# Side-chain swaps in a nanobody against a histidine phosphatase family protein

The target is a histidine phosphatase family protein from a Gammaproteobacteria bacterium.

Target sequence: MPTPRCTILFAYRRGAHTSGLRTAQSILRPHPRRPRRGRSAVRRITLVRHGHAAAHAEGGDFQRPLDGRGRREVAQTATAIRDRIGAPSLMLASSAVRTTQTATILRDRLSTPDTTLPLVFERSLYHADWSHLLEVLQASDDATPHLLLVGHNPGISELALRWSRHFPEYADFQGFGTAGWCSATFAAAATAAATADLSGLSVPIEAFFSPAPL

Starting nanobody, numbered sequentially: QVQLVESGGGLVQAGDSLRLSCAASGRSDNIAAYAWFRQAPGKEREFVAAILPFLGRTYYADSVRGRFTISKDNAKNTVNLRMNSLKSEDTAIYYCAAGSEIISDHLREADYYDYWGQGTQVTVSS

Predicted structure:
């Protein structure tokens, strides 16, 4: 009988910043390029706020785990993402306990028996403001077709609001409750030297915003 | 699940360059991080470089920064380590490692990588 994987143990460990990154990969090693006449390729970004968490934890805010409500919320959000969007190709999360647990539930429910989604935890995303979230997303490889990021308010909601303001049907969206989420598509870069503009200055091709689990 | 095979080691003189390759096979499309570690005789295994290919990020040990470059070739599914300005202190067995899940704060720690190659010897003579 296969035993449960102990991947969760790594998720509870404390982390440090990953600052000082280089993006030389895309510059130093050109990606193979298909001719792109009339290109319609897109890049998808999905943002998720962590589920409801215990009010306190020994060891402080960083250690606050999801509670029972939060786990149920995240399971609902995972189902909604699978049904409306599909699985991401990469998952990125703050390394706080509640965001680690949120990402792990999402990964487990969005993975298939044949493919486990790659997952990276970053201490610098812990309570990151919207501009740092954007920097991390902008620096990611444009060839990643669907990136899912798990983070914290207010920064994750503020980034989502920069996208939602372009869509009148989402005028009432004011940010995320716990396990709230959004997904938006952006025009992919035409060359290896350019990246998709995720800032919200350009209008996303399409988007969906949910302040709460569906 | 993921198999890693290193190649490109050998005997070179100080000041020379050398390129190591790590061929990944199996379910390598779910790998979040690749790394190179090395182990000199009588010493503990130490971190050399890492790449998070989906995030376009690279990391280096201080002892190799500016001399070594890690890269990923997606077409060949290889992770490469270009080593310039080699020193006798770079003599070691070099190991390729990979993990499907990584905590960036711990990417320099061997225990956080699930898959390992057999290693390739690099010897730098003065």
């Amino acid at each position: 009988m296969p035993t449960p994987r102990c991947t969760i143990l790594f998720a509870y460990r404390r982390g440090a910043h990953t600052s000082g990154l280089r993006t030389a990969q895309s510059i130093l090693r050109p990606h193979p390029r298909r001719p792109r006449r009339g290109r319609s390729a897109v890049r998808r970004i999905t943002l998720v706020r962590h589920g409801h968490a215990a009010a306190h934890a020994e060891g402080g805010d960083f250690q606050r785990p999801l509670d029972g409500r939060g786990r149920r919320e995240v399971a609902q959000t995972a189902t909604a993402i699978r049904d409306r969007i599909g699985a991401p190709s990469l998952m990125l999360a703050s390394s706080a306990v509640r965001t680690t647990q949120t990402a792990t539930i999402l990964r487990d429910r969005l993975s298939t028996p044949d493919t486990t989604l790659p997952l990276v935890f970053e201490r610098s995303l812990y309570h990151a403001d919207w501009s740092h979230l954007l920097e991390v997303l902008q620096a990611s490889d444009d060839a990643t077709p669907h990136l899912l990021l798990v983070g914290h308010n207010p920064g994750i909601s503020e980034l989502a609001l920069r996208w939602s303001r372009h869509f009148p049907e989402y005028a009432d969206f004011q940010g995320f409750g716990t396990a709230g989420w959004c997904s938006a598509t952006f025009a992919a870069a035409a060359t290896a030297a350019a990246t998709a503009d995720l800032s919200g200055l350009s209008v996303p091709i399409e988007a969906f915003f949910s302040p709460a689990p569906l | 699940q993921v198999q890693l095979v290193e190649s490109g080691g050998g005997l070179v003189q100080a000041g020379d360059s050398l390129r190591l390759s790590c061929a990944a096979s199996g379910r390598s499309d779910n790998i979040a991080a690749y790394a190179w570690f090395r182990q000199a005789p009588g010493k503990e295994r130490e971190f050399v470089a890492a790449i998070l290919p989906f995030l376009g990020r690279t990391y280096y040990a201080d002892s190799v920064r500016g001399r070594f470059t890690i890269s990923k070739d997606n077409a060949k599914n290889t992770v490469n380590l270009r080593m310039n300005s080699l020193k006798s202190e770079d003599t070691a067995i070099y190991y390729c490692a990979a993990g499907s899940e990584i905590i960036s704060d711990h990417l320099r720690e061997a225990d956080y990588y699930d898959y390992w190659g057999q290693g390739t010897q690099v010897t730098v003579s003065s």

All structures and binding outcomes here are computational estimates, and none has been measured.

## Trial 1: Asp105Met

Asp105Met has far lower predicted affinity than the starting design, our initial reference. Asp105, in CDR3, only grazes target Arg123. Methionine removes a negative charge near that arginine, but the variant has no reliable pose to explain so large a drop.

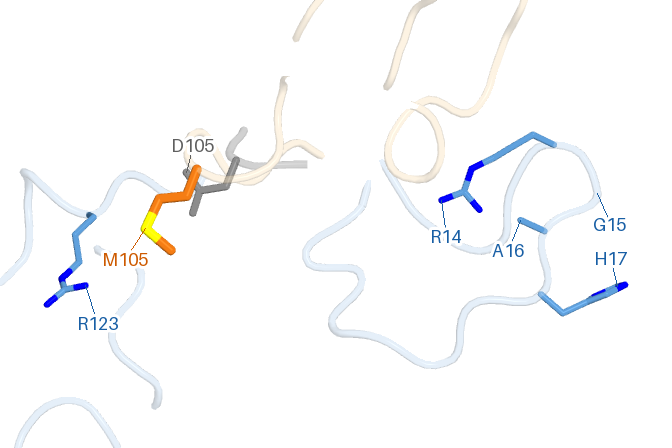
Asp105Met near target His17 and Arg123, with the old side chain gray, the new one orange and target residues blue. Dashes in these pictures mark polar contacts in a single prediction; the description keeps to bonds found in a majority of the models.

## Trial 2: Thr58Gly/Asp105Glu

Thr58Gly/Asp105Glu gives a worse predicted binder. The longer Glu105 forms a salt bridge with target Arg123, while CDR2 position 58 has no stable contact either way. The pose moves, however, and binder Asn30 loses its hydrogen bond to the target Thr116 backbone. Glycine may loosen CDR2, though neither swap is isolated.

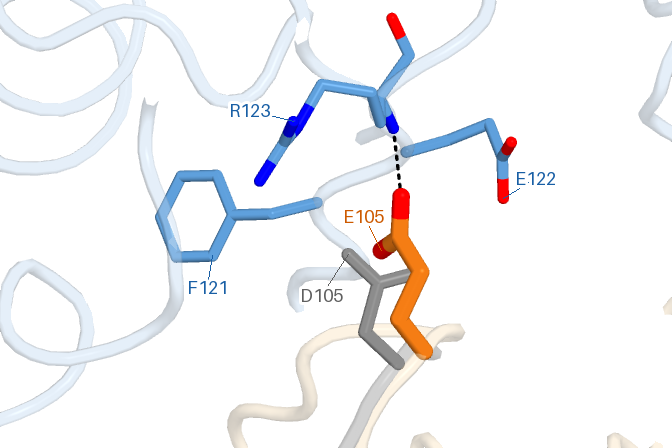
Asp105Glu beside target Phe121, Glu122 and Arg123, with the old binder overlaid on the new pose.

## Trial 3: Leu52Gly/Gly56Gln/Tyr112Phe

Leu52Gly/Gly56Gln/Tyr112Phe is predicted to bind far less strongly than the reference. In CDR2, Gly52 gives up leucine's light touch on target Val120 and Glu122, and Gln56 only brushes target Ala139 and Asp142. CDR3 position 112 makes no lasting contact before or after. Binder Leu55 slips off target Leu90 and Leu92, so moving a glycine within CDR2 may have reshaped the loop.

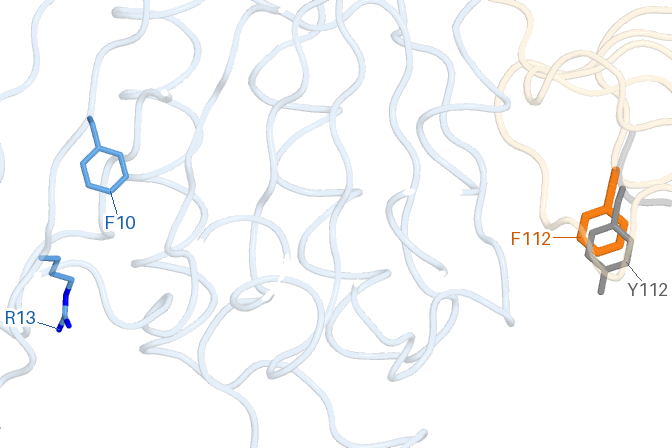
Tyr112Phe with target Phe10 and Arg13.

## Trial 4: Asn30Leu

The modelled interaction is essentially unaffected by Asn30Leu. This CDR1 position trades its hydrogen bond to the target Thr116 backbone for packing against Thr115. Binder Arg27 also gains a hydrogen bond to Thr115, while some packing disappears elsewhere. The changes appear to cancel.

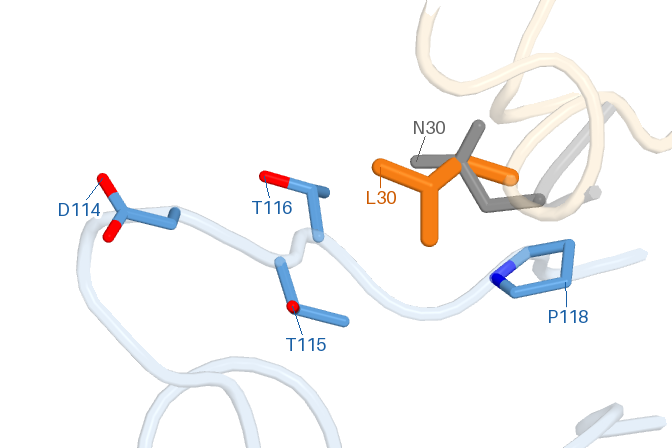
Asn30Leu near target Thr115 and Thr116, with the old binder overlaid on the new pose.

## Trial 5: Ser100Glu

As for Ser100Glu, it should bind about as tightly as the reference. Both residues pair with target Leu119 through a backbone-to-backbone hydrogen bond. That CDR3 contact needs no particular side chain, which probably explains the tolerance.

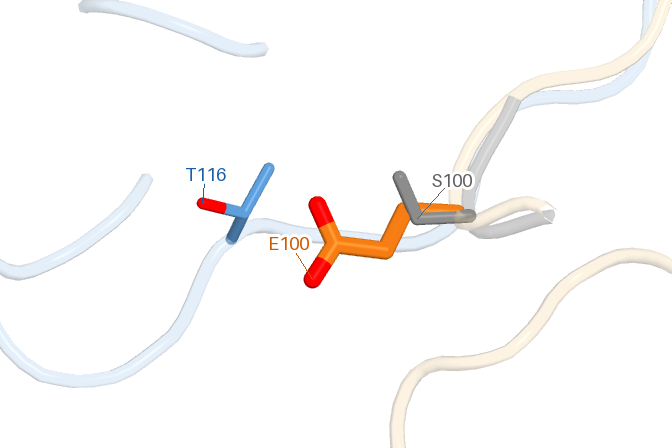
Ser100Glu with target Thr116.

## Trial 6: Asn30Tyr/Tyr59Phe

Predicted affinity falls with Asn30Tyr/Tyr59Phe. Like leucine earlier, Tyr30 rests against target Thr115 and gives up the bond to Thr116. CDR2 position 59 has no stable target contact with either ring. Since leucine made a similar trade harmlessly, these contacts don't explain the decline.

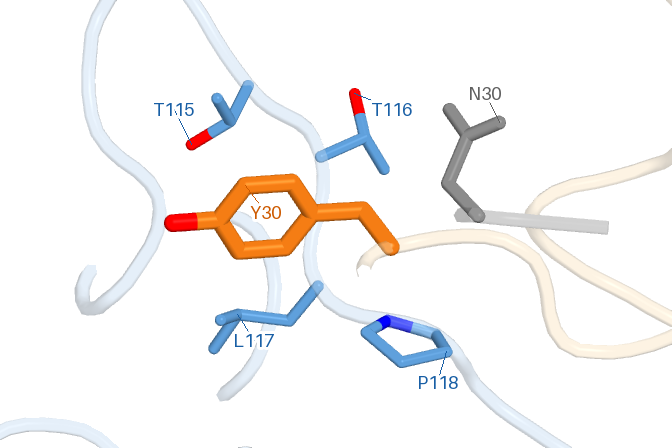
Asn30Tyr beside the target stretch from Thr115 to Pro118.

## Trial 7: Pro53His

Pro53His yields a weaker binder in the model. Pro53, in CDR2, is just within reach of target Asp141, whereas histidine finds no steady partner. Binder Leu55 and Ile102 both lose their packing on target Val120, and the Asn30 hydrogen bond goes too. Proline's rigidity may help position the loop.

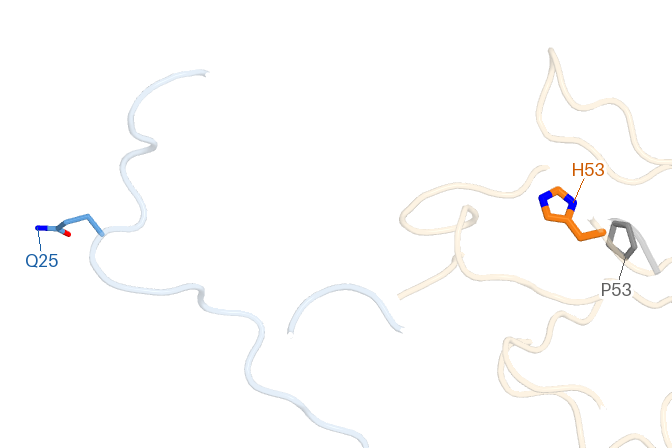
Pro53His with target Gln25.

## Trial 8: Leu52Val

The Leu52Val variant is expected to bind less strongly than the reference. Valine still skims target Val120 but no longer reaches Glu122. As the pose adjusts, binder Ile102 leaves Val120 and Asn30 loses its hydrogen bond. A shorter, β-branched side chain may support the surrounding loops less well.

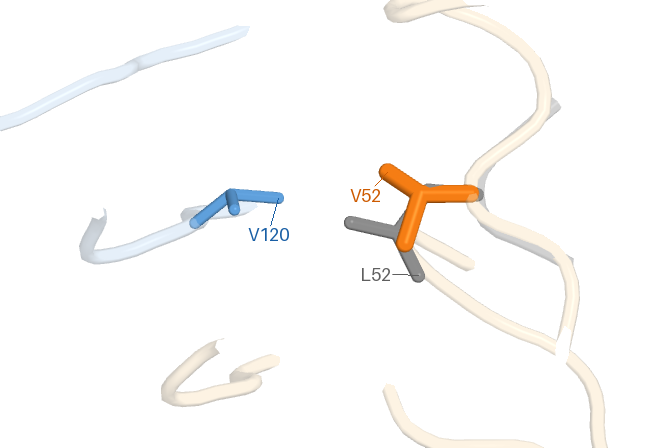
Leu52Val beside target Val120, with the old binder overlaid on the new pose.

## Trial 9: Leu55Asn

The predicted interaction benefits from Leu55Asn, which becomes the reference. Leu55 covers the target's hydrophobic strand residues Leu90, Leu92 and Val120, whereas asparagine sits lightly against Ala139, Ser140 and Asp141. Neighboring binder Phe54 leaves target Pro118 and takes over Leu92 and Val120, also reaching Ser140.

The aromatic ring plausibly fills this patch better once leucine vacates it. The gain comes despite losing the salt bridge from binder Arg57 to target Glu122 and a hydrogen bond from binder Ser104 to the target Phe121 backbone.

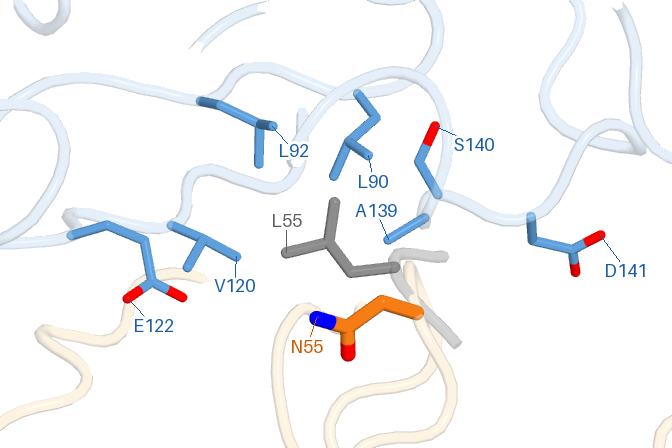
Leu55Asn among target Leu90, Leu92, Val120 and Ala139 through Asp141.

## Trial 10: Ser100Thr/Glu101Val/Ile103Asp

With Ser100Thr/Glu101Val/Ile103Asp, modelled binding is tighter, and all these CDR3 swaps carry forward. Thr100 keeps the backbone pairing with target Leu119 and adds a hydrogen bond to Arg107. Val101 replaces glutamate's salt bridge to Arg107 with packing, while staying against Leu119 and Phe121. Asp103 lies against target Phe121, as isoleucine did, and binder Ser104 recovers its lost bond.

Threonine and valine favor extended backbones, which may suit a loop running along a target strand. No swap can be credited individually.

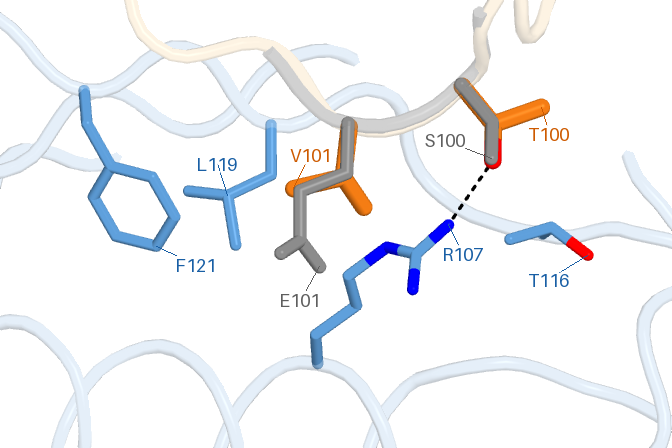
Glu101Val and Ser100Thr with target Arg107, Thr116, Leu119 and Phe121.

## Trial 11: Phe54Tyr/Asp105Glu

Computed affinity rises with Phe54Tyr/Asp105Glu, making this the new reference. Tyr54 retains phenylalanine's packing and its backbone bond with target Asp141, and adds a hydrogen bond to Glu122. Tyrosine seems well suited to a greasy patch with an acidic rim.

Glu105 packs against target Arg123, which aspartate only grazed, and binder Tyr112 now meets target Arg5. Glu105 also appeared in the weaker trial 2 variant, and its own contribution remains unknown.

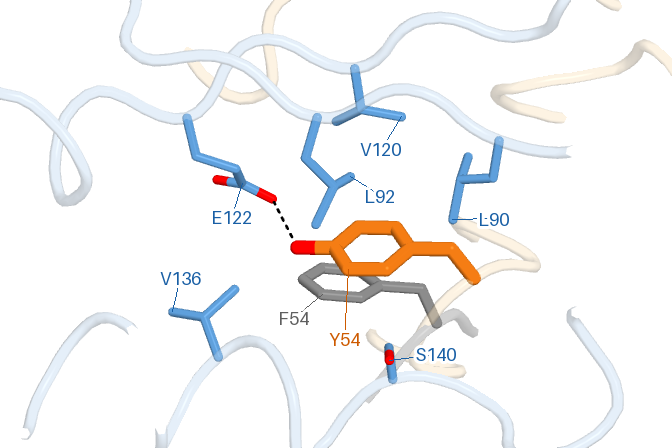
Phe54Tyr among target Leu90, Leu92, Val120, Glu122 and Ser140.

## Trial 12: Tyr54Asp

Tyr54Asp makes a far worse predicted binder. Aspartate keeps contact with target Leu90, Ser140 and the Asp141 backbone, but loses Leu92, Val120 and the bond to Glu122. A new hydrogen bond to Ser140 and the restored salt bridge from binder Arg57 don't compensate. A short, charged side chain probably covers this hydrophobic surface poorly.

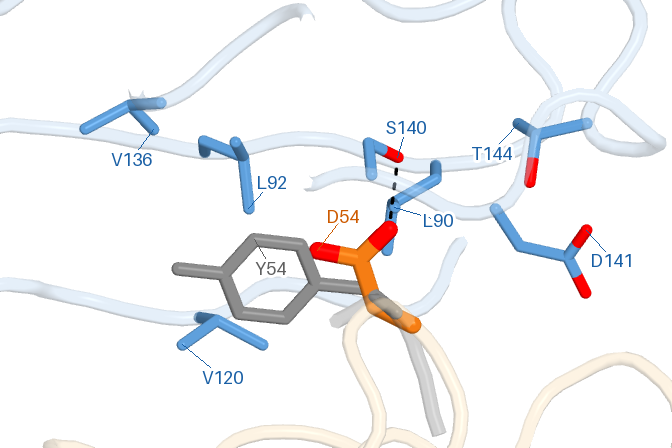
Tyr54Asp with target Leu90, Leu92, Val120, Ser140 and Asp141.

## Trial 13: Asn30Gly/Tyr54Arg/Asp111Tyr

Asn30Gly/Tyr54Arg/Asp111Tyr binds far less strongly than the reference in the prediction. Arg54 forms a salt bridge with target Glu122 and still lies on Leu90 and Leu92, but misses Val120. Gly30 loses the hydrogen bond to target Thr116, and Tyr111 abandons the salt bridge that CDR3's Asp111 makes with target Arg5. Any of these losses could contribute.

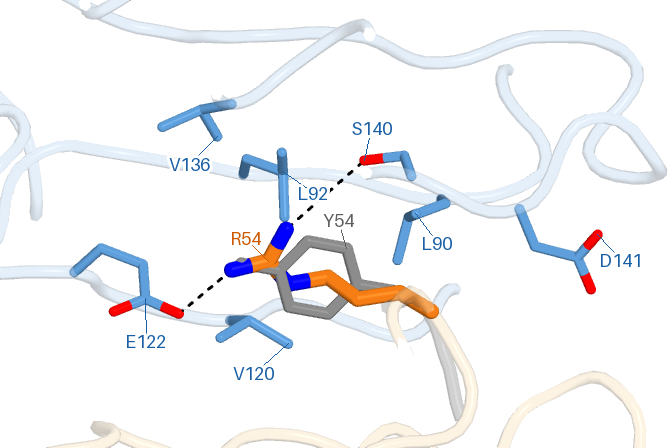
Tyr54Arg among target Leu90, Leu92, Val120, Glu122 and Ser140.

## Trial 14: Tyr54Asp/Glu105Asp

The computed interaction suffers badly with Tyr54Asp/Glu105Asp. The swaps remove the ring from the target's Leu90 patch and shorten the acid beside target Arg123. No dependable pose emerges, so new contacts are unknown. Tyr54Asp was very damaging alone and could account for the result.

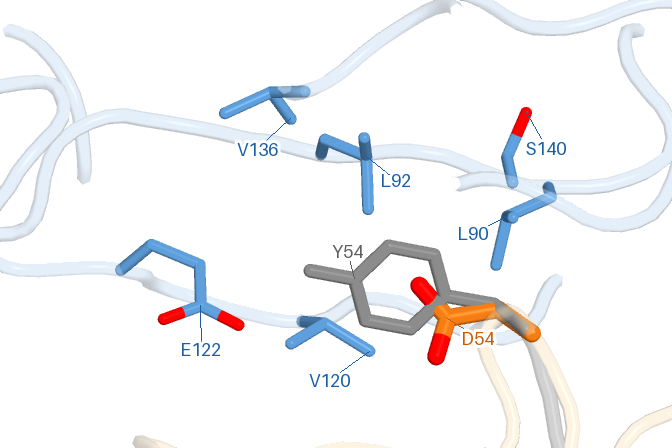
Tyr54Asp near target Leu90, Leu92, Val120 and Glu122.

## Trial 15: Tyr112Ala

For Tyr112Ala, expected binding is much like that of the reference, which stays. Tyr112 leans on target Arg5 and Leu9, while alanine holds no steady contact. That packing apparently adds little.

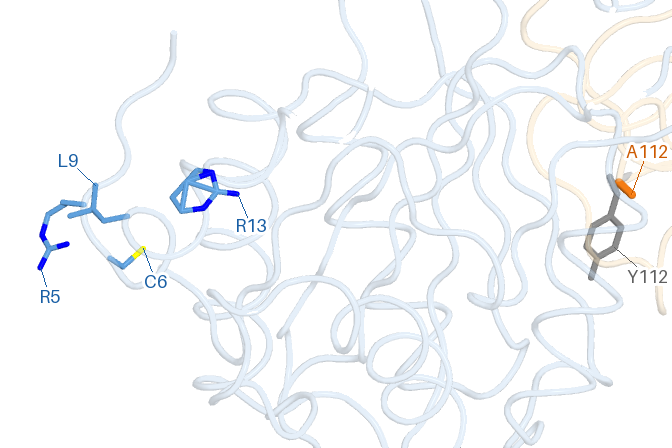
Tyr112Ala with target Arg5, Cys6, Leu9 and Arg13.

## Trial 16: Tyr54Ile/Thr100Tyr/Val101Trp

Predicted affinity is far lower for Tyr54Ile/Thr100Tyr/Val101Trp. Isoleucine lacks the ring and hydroxyl that Tyr54 uses. Large aromatics replace Thr100, which bonds to target Arg107, and Val101, which nestles among target Tyr12, Arg107, Leu119 and Phe121. Crowding is plausible, but the pose is too uncertain to confirm it or single out a swap.

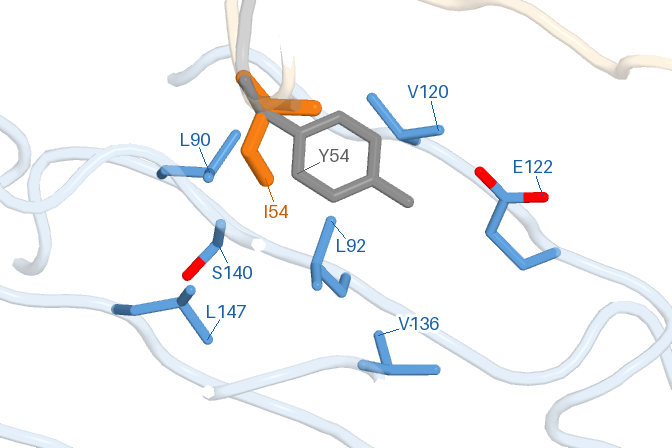
Tyr54Ile near target Leu90, Leu92, Val120 and Glu122, with the variant overlaid on the earlier design's pose.

## Trial 17: Arg27Leu/Glu105Gln

Arg27Leu/Glu105Gln brings no real change in predicted binding, so the reference stays. In CDR1, Arg27 packs against target Asp114 and bonds to its backbone, whereas leucine hardly reaches it. Gln105 lies against target Arg123 just as glutamate does. Neither charge seems essential, unless the effects offset each other.

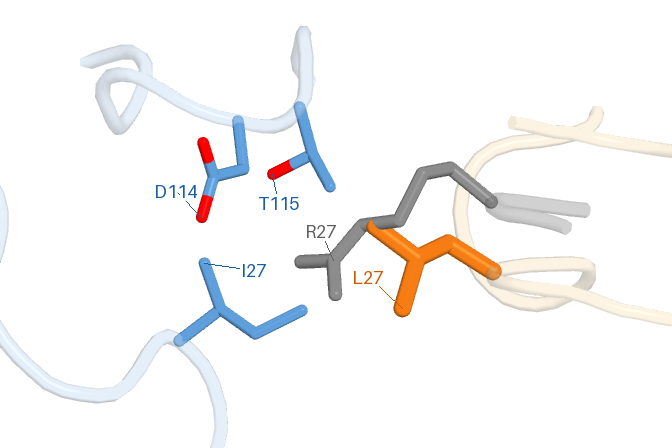
Arg27Leu with target Ile27, Asp114 and Thr115.

## The resulting design

The best design comes from trial 11 and carries Phe54Tyr/Leu55Asn/Ser100Thr/Glu101Val/Ile103Asp/Asp105Glu. It is predicted to bind far better than the start, with a confidently modelled interface.

Final sequence: QVQLVESGGGLVQAGDSLRLSCAASGRSDNIAAYAWFRQAPGKEREFVAAILPYNGRTYYADSVRGRFTISKDNAKNTVNLRMNSLKSEDTAIYYCAAGTVIDSEHLREADYYDYWGQGTQVTVSS

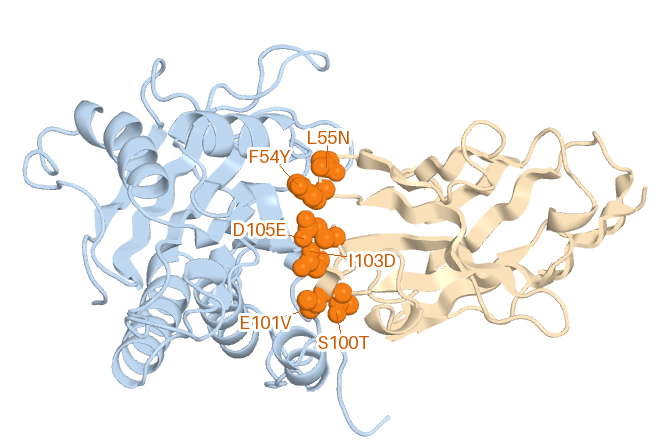
The whole final complex, with the target pale blue, the binder pale orange and side chains differing from the start as orange spheres.

## What this target wants from a binder

The predictions favor an aromatic residue at binder position 54, covering target Leu90, Leu92 and Val120, with tyrosine also reaching Glu122. Next door, asparagine does better than leucine at 55, apparently by leaving that patch to the ring.

They also favor CDR3 running along target Leu119 to Phe121, held by backbone bonds from binder positions 100, 102 and 104. Compact Thr100 and Val101 fit beside target Arg107, Ile102 covers Val120, and Ser104 bonds to Glu122. Glutamate or glutamine at 105 can lie against target Arg123. Binder Glu109 and Asp111 form salt bridges with target Arg5, though their individual value is untested. Binder positions 27, 30 and 112 look more forgiving.

The predictions argue against aspartate at 54, methionine at 105, shortening Leu52 and replacing Pro53 with histidine. Arginine or isoleucine at 54 and bulky aromatics at 100 and 101 are also suspect, although they appear only in combinations. A new salt bridge does not guarantee better predicted binding here, especially when hydrophobic packing is lost along the way.